# Side-chain changes in a minibinder against a DUF433 domain-containing protein

The target was a DUF433 domain-containing protein.

Target sequence: MKAEKLLERITLNPNVMTGKPVIKGTRLTVQFILGLLAHGASVEEILAEYKGLTREDIQACLLFATESLENHNITASLKFLK

Starting minibinder sequence: SRREALKALLRELQRRSIAIEAVLRGIRELREMVKADGEIDEEEFEELDELFDDMTRRFKRTRKKYSAMMKAIREMLAQ

Modelled complex:
């Protein structure tokens, strides 16, 4: 399985983008990549715009988002509302 | 206020739902790119396809959860 190796492409360093998850060796955050997709950019367009990125980098961003989203406890946020 | 807190949570869930749809579309596009890649062998393709299926299933489950939560919040705000 390649999931663990894909996640190695994502770095959380407090000194880079205030600790936001970035693609290793860049300052491009996972959040930034998701934002491009959310605004309608295709994966092919993203790779053309950012020539240093690979398909595997985008896969890693989506996998990281998968793991992060699954771990967020939105129910706990609702209990905070009174 | 409780009403403003509910509105803020609704906006956050809406934003996350947009991100989920973008991720689901991105997964489909990545799968198509993998299918078209002549340098990926059959075993590697099957592993990637399973990864894409797993991510898709997990995001669809979260989408369903967020849709139910947004519906409940909208009903609370409508009162």
């Amino acid at each position: 399985m390649k999931a663990e190796k894909l996640l190695e492409r994502i770095t959380l360093n407090p000194n880079v983008m205030t600790g936001k998850p970035v693609i290793k060796g860049t300052r491009l955050t996972v959040q930034f990549i998701l934002g491009l997709l959310a605004h309608g950019a295709s994966v092919e367009e993203i790779l053309a715009e950012y020539k240093g990125l690979t398909r595997e980098d985008i896969q890693a961003c989506l996998l990281f988002a998968t793991e992060s989203l699954e771990n967020h406890n939105i129910t706990a946020s609702l209990k905070f509302l009174k | 206020s409780r009403r403003e807190a509910l509105k803020a949570l609704l906006r956050e869930l809406q934003r996350r739902s947009i991100a989920i749809e973008a991720v689901l579309r991105g997964i489909r596009e990545l799968r198509e790119m993998v299918k078209a890649d002549g340098e990926i062998d059959e075993e590697e393709f099957e592993e990637l396809d399973e990864l894409f299926d797993d991510m898709t299933r997990r995001f669809k489950r979260t989408r369903k959860k967020y849709s139910a939560m947004m519906k409940a919040i909208r009903e609370m705000l409508a009162q």

Every structure and binding outcome described here was predicted by computation, and none was measured.

## The binder's first helix and its neighbours

Variant 1 changed binder arginine 2 to asparagine and underperformed the starting design in silico. Neither side chain, at the beginning of the first helix, held a steady contact with the target, so the contacts did not explain the loss. The starting sequence remained the working design.

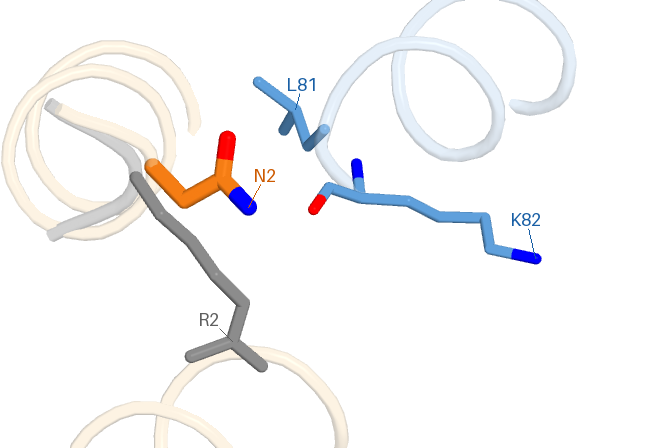
Arginine 2 to asparagine near target Leu81 and Lys82, with the old side chain in gray, the new one in orange and target residues in blue. Only one of the repeated predictions is pictured each time, with dashes for its possible hydrogen bonds; the text goes by what most predictions agree on, which may be fewer bonds.

Variant 2, arginine 25 to phenylalanine, was strongly disfavored by the calculation. Binder Arg25 had donated hydrogen bonds to the backbone of target Leu37 and Ala41. A phenyl ring cannot make those bonds, which may be why no reliable binding arrangement emerged.

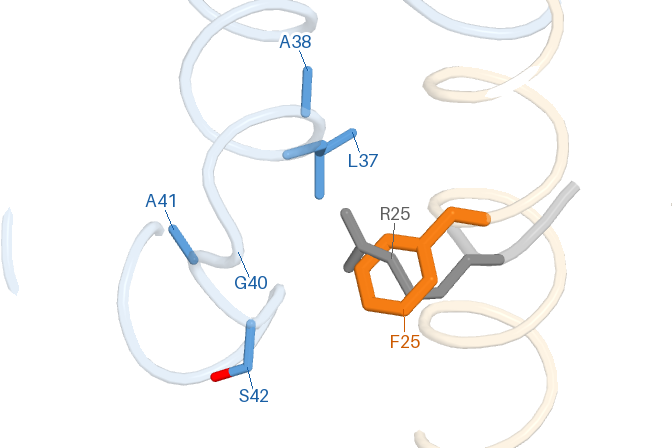
Arginine 25 to phenylalanine, with target Leu37, Ala38 and Ala41.

Variant 3 combined glycine 26 to leucine with leucine 30 to glutamate, and the modelled interaction became much weaker. Binder Gly26 had only grazed target Val43 and Leu62, while Leu30 had nestled among target Val43, Arg55, Ile58, Gln59 and Leu62. The variant could not be placed with confidence. Crowding at position 26, a charge in a largely nonpolar site at position 30, or both could have been responsible.

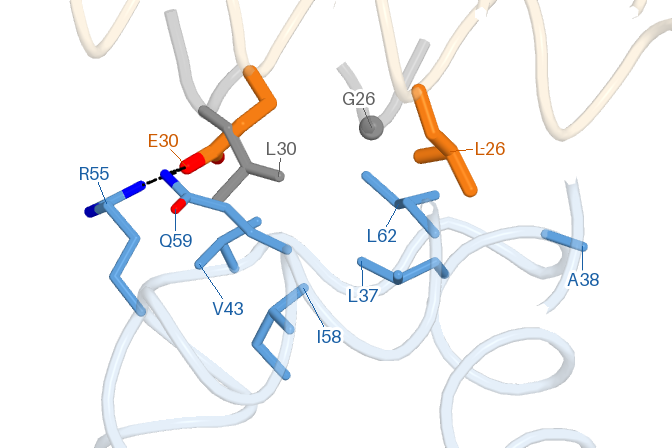
Glycine 26 to leucine and leucine 30 to glutamate, with target Val43, Ile58 and Leu62.

Variant 4 changed isoleucine 20 to phenylalanine and, on the second helix, tyrosine 66 to isoleucine; it was expected to reduce affinity. Binder Phe20 reached target Leu69, where Ile20 had no steady partner, and Ile66 lay against target Ile74 as the tyrosine had. Elsewhere, binder Glu29 lost its packing against target Val43. Neither change could be singled out as the cause.

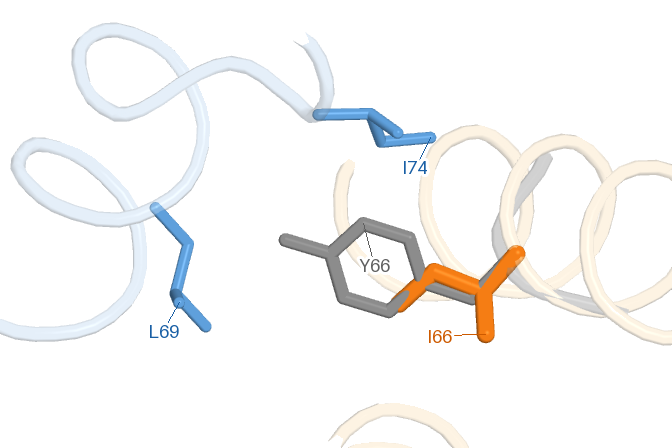
Tyrosine 66 to isoleucine, with target Leu69 and Ile74.

Variant 5, glycine 26 to phenylalanine, underperformed badly in silico. Glycine's light contact with target Val43 and Leu62 gave way to a complex with no dependable geometry. Together with the leucine variant, this suggested that the helix ran too close to the target here to accommodate a bulky side chain.

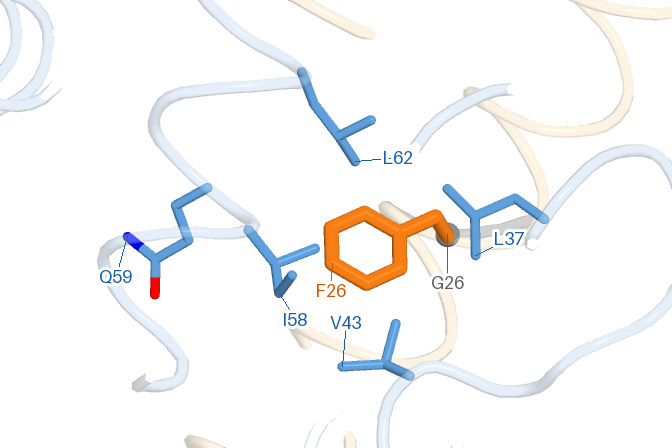
Glycine 26 to phenylalanine, overlaid on the earlier design's pose, with target Leu37, Val43 and Leu62.

Variant 6 changed arginine 16 to tyrosine and alanine 19 to isoleucine, and the calculation strongly favored it. Binder Arg16 had rested against target His72 and hydrogen-bonded to it, whereas Tyr16 lay against target Leu69. Ala19 had lacked a steady contact, but the larger, nonpolar Ile19 reached target Leu34. Either change could have buried more hydrophobic surface, and both entered the working design.

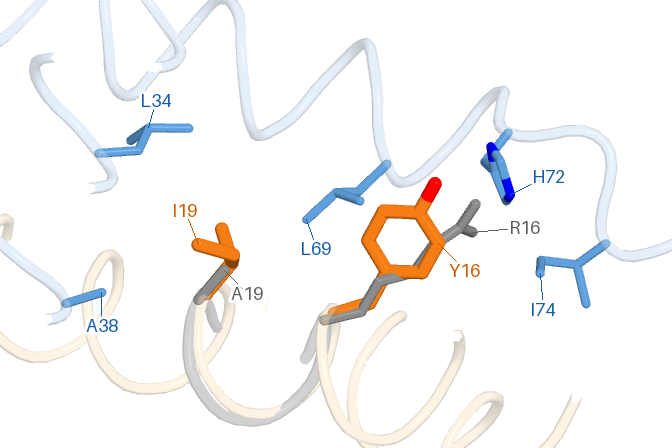
Arginine 16 to tyrosine and alanine 19 to isoleucine, with target Leu34, Leu69 and His72.

Variant 7 returned tyrosine 16 to arginine and left predicted affinity about the same. Arg16 kept the contact with target Leu69 and added Ile74. Among other shifts, binder Leu9 moved from target Leu81 to Ile74, and binder Arg61 lost a salt bridge to target Glu70. Since the tyrosine was dispensable, Ile19 appeared to account for the preceding gain. The working design kept Tyr16.

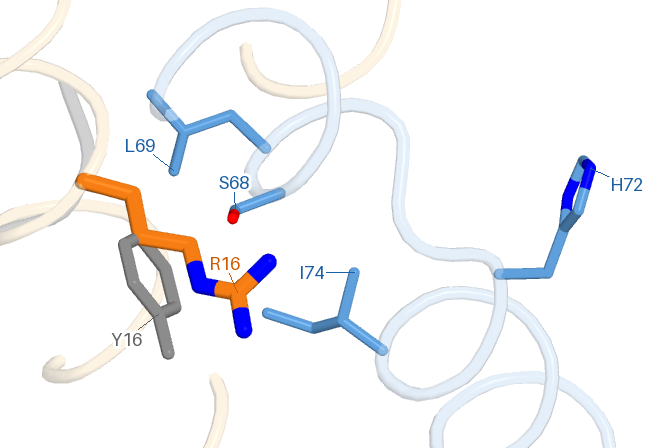
Tyrosine 16 to arginine, with target Leu69, His72 and Ile74.

## The central patch and the binder's second helix

Variant 8 paired lysine 65 to arginine with tyrosine 66 to methionine and performed on a par with the working design in silico. Binder Arg65 leaned on target Ile74, where lysine had no steady contact, and position 66 switched from target Ile74 to Leu78. Binder Ile19 also traded target Leu34 for Leu81, so the Leu34 contact alone might not explain its value. The changes were not kept.

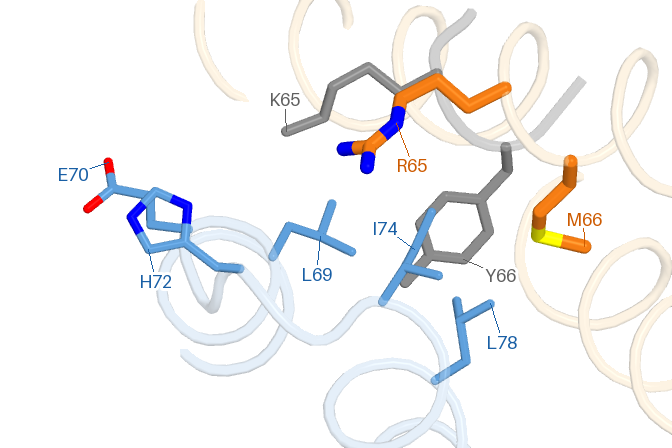
Lysine 65 to arginine and tyrosine 66 to methionine, with target Ile74 and Leu78.

In variant 9, leucine 30 to serine, the modelled interaction got weaker. Leucine had filled the site lined by target Val43, Arg55, Ile58, Gln59 and Leu62, but the small, polar serine only brushed its nonpolar members. Lost hydrophobic packing was the likely cost, and new contacts, including binder Ile27 against target Leu62, did not make up for it.

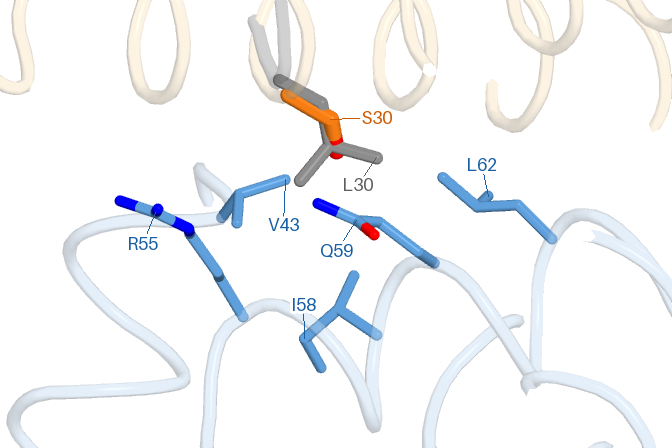
Leucine 30 to serine, with target Val43, Ile58 and Leu62.

Variant 10 changed leucine 30 to glutamate and threonine 62 to arginine, and was expected to reduce affinity greatly. Binder Glu30 still met target Val43 and Gln59 and hydrogen-bonded to the latter, but lost leucine's contacts with Arg55, Ile58 and Leu62. Binder Arg62 retained threonine's contact with target Leu69 and added hydrogen bonds to the backbone of Leu69 and Glu70. A carboxylate in the leucine site was a plausible cause, though the pairing left this uncertain.

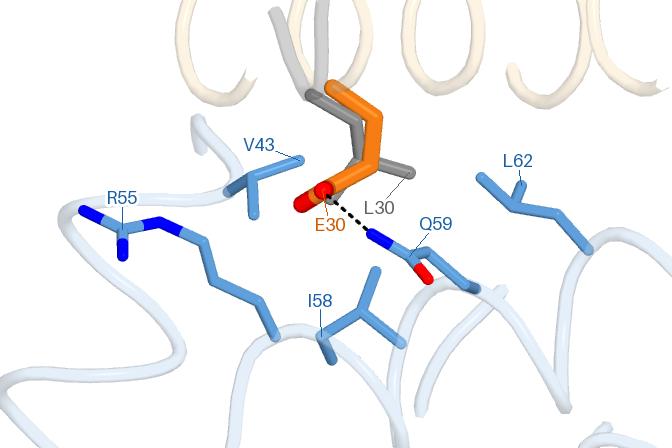
Leucine 30 to glutamate, with target Val43, Arg55, Ile58, Gln59 and Leu62.

Variant 11, arginine 61 to threonine with threonine 62 to arginine, was neither favored nor disfavored by the calculation and was set aside. Binder position 61 lost its salt bridge to target Glu70, while Arg62 again lay against target Leu69 and bonded to its backbone. The two effects may have cancelled, but tolerance of Arg62 here pointed toward Glu30 as the main liability in variant 10.

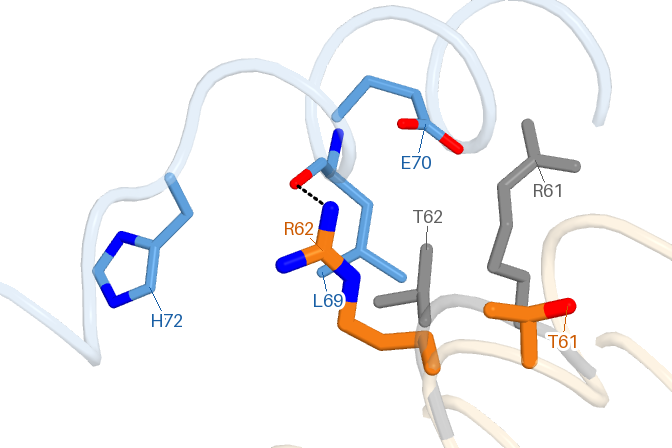
Arginine 61 to threonine and threonine 62 to arginine, with target Leu69 and Glu70.

Variant 12 changed leucine 51 to lysine, and the modelled interaction weakened sharply. Binder Leu51 had sat against target Leu63, whereas lysine merely skimmed target Ala3. Nearby, binder Met55 lost target Leu62, and binder Glu47 lost its hydrogen bond to the backbone of target Met1. A charged side chain seemed poorly suited to covering this nonpolar surface.

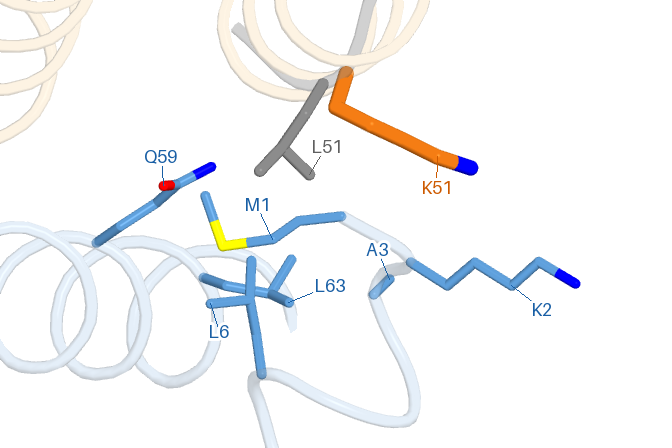
Leucine 51 to lysine, with target Met1, Ala3 and Leu63.

Variant 13 combined tyrosine 16 to arginine with leucine 30 to alanine and underperformed by a wide margin in silico. No trustworthy complex was predicted, so new contacts could not be assigned. Because the change at position 16 had been neutral alone, the likelier cause was that alanine could not fill the space between target Val43, Ile58 and Leu62. Why this variant fared worse than the serine variant was unclear.

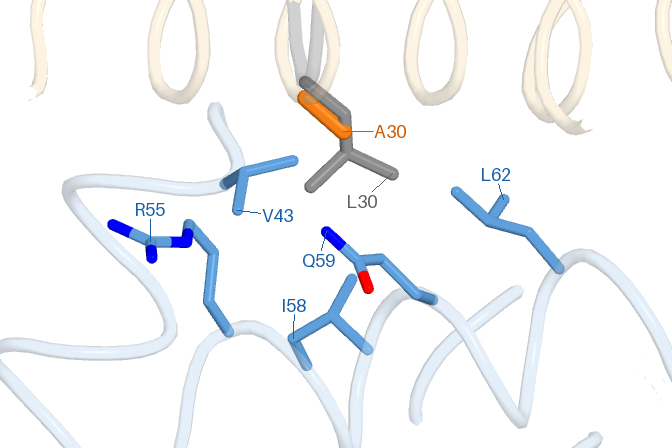
Leucine 30 to alanine, with target Val43, Ile58 and Leu62.

Variant 14, methionine 55 to threonine with tyrosine 66 to leucine, was heavily disfavored by the calculation. Binder Met55 had stretched across target Leu62 and Leu63, but the shorter threonine made only glancing contact with Leu63 and Thr66. Binder Leu66 scarcely reached target Ile74, against which the tyrosine had rested. Packing thinned at both sites, and their shares of the loss could not be separated.

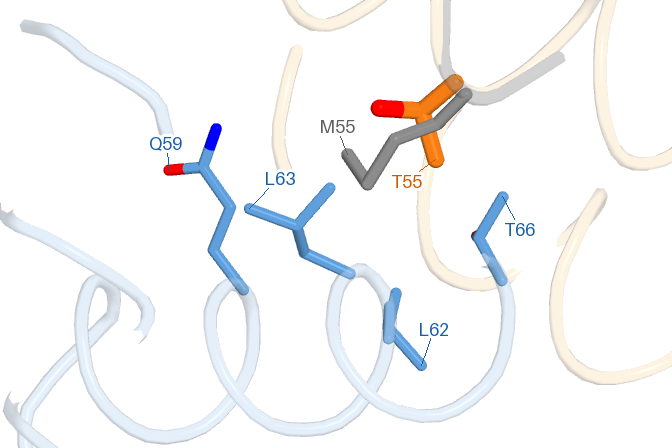
Methionine 55 to threonine, with target Leu62, Leu63 and Thr66.

## Along the target from Leu62 to Lys82

Variant 15 changed tyrosine 16 to arginine and alanine 72 to glutamate, and was expected to enhance affinity. Binder Ala72 had no steady partner, whereas Glu72 lay alongside target Lys82 and formed a salt bridge with it. Arg16 again contacted target Ile74 as well as Leu69. As that change had been neutral alone, the new charge pair probably supplied the gain. Both changes were carried into the working design.

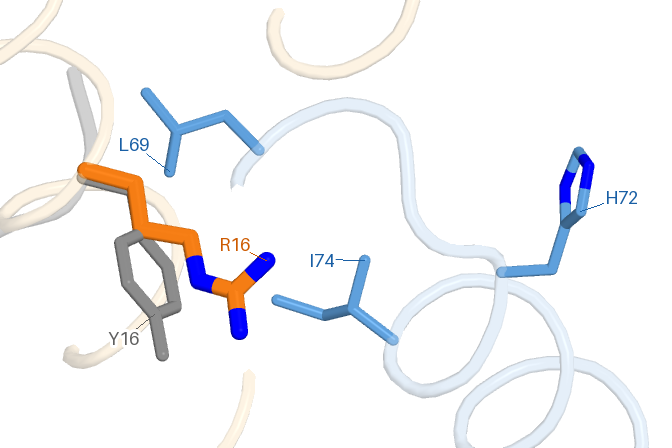
Tyrosine 16 to arginine, with target Leu69, His72 and Ile74.

With variant 16, valine 23 to methionine and methionine 55 to aspartate, the modelled interaction became far weaker. Binder Met23 extended valine's contact with target Leu62 to Leu34, Ala65 and Leu69, while binder Ile19 and Phe59 lost target Leu34 and Ala65, respectively. Asp55 gave up methionine's contact with target Leu62 and hardly reached Leu63. A short, charged side chain beside these leucines was probably costly, although crowding by Met23 could also have contributed.

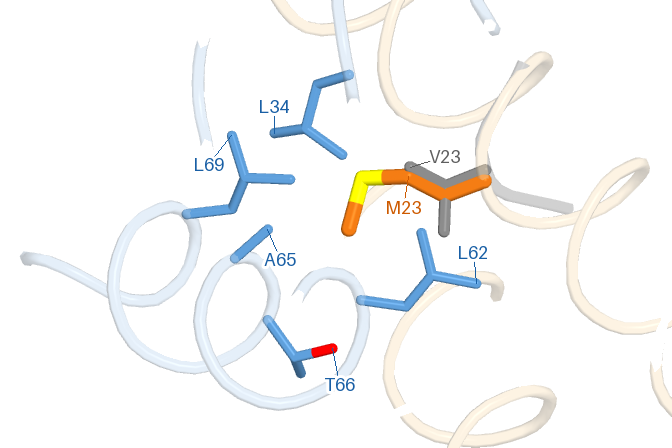
Valine 23 to methionine, with target Leu34, Leu62, Ala65 and Leu69.

Variant 17, phenylalanine 59 to leucine, outperformed the working design in silico and was kept. Binder Phe59 had touched target Ala65, Thr66 and Leu69, while leucine retained only Thr66, so the local contacts did not explain the gain. Binder Leu30 did regain target Leu62, a contact lost in variant 15, and the smaller side chain may have let the central patch settle more closely.

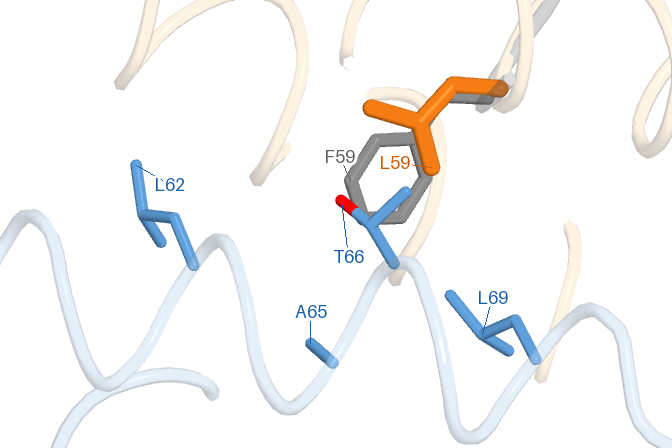
Phenylalanine 59 to leucine, with target Leu62, Ala65, Thr66 and Leu69.

## The whole interface

Variant 17 was the best design overall, and the calculation strongly favored it over the start and predicted its interface with confidence. Its net changes were alanine 19 to isoleucine, phenylalanine 59 to leucine and alanine 72 to glutamate.

Final sequence: SRREALKALLRELQRRSIIIEAVLRGIRELREMVKADGEIDEEEFEELDELFDDMTRRLKRTRKKYSAMMKEIREMLAQ

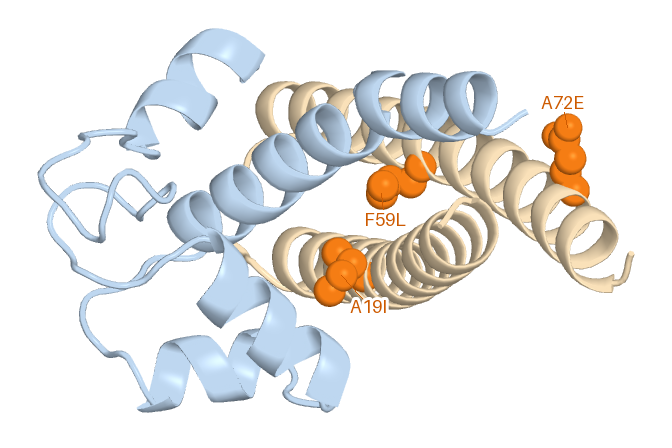
The final complex, with the target in pale blue, the binder in pale orange and side chains that differ from the start as orange spheres.

The predictions favored a nonpolar centre on the binder: leucine at position 30 among target Val43, Ile58 and Leu62, with Leu51 and Met55 toward target Leu63. They preferred isoleucine to alanine at position 19, near target Leu34, but leucine to phenylalanine at position 59, so added bulk was not a general advantage. Around this centre they favored matched polar groups, with binder Arg25 bonding to the target backbone and Glu72 pairing with target Lys82. Binder position 16 accepted arginine or tyrosine, and positions 61, 62, 65 and 66 tolerated certain paired changes.

The calculations argued against bulk at binder position 26, small or charged side chains at 30, phenylalanine at 25, lysine at 51 and, for no evident reason, asparagine at 2. Short polar or acidic residues at 55 also appeared best avoided, although that evidence came only from paired changes.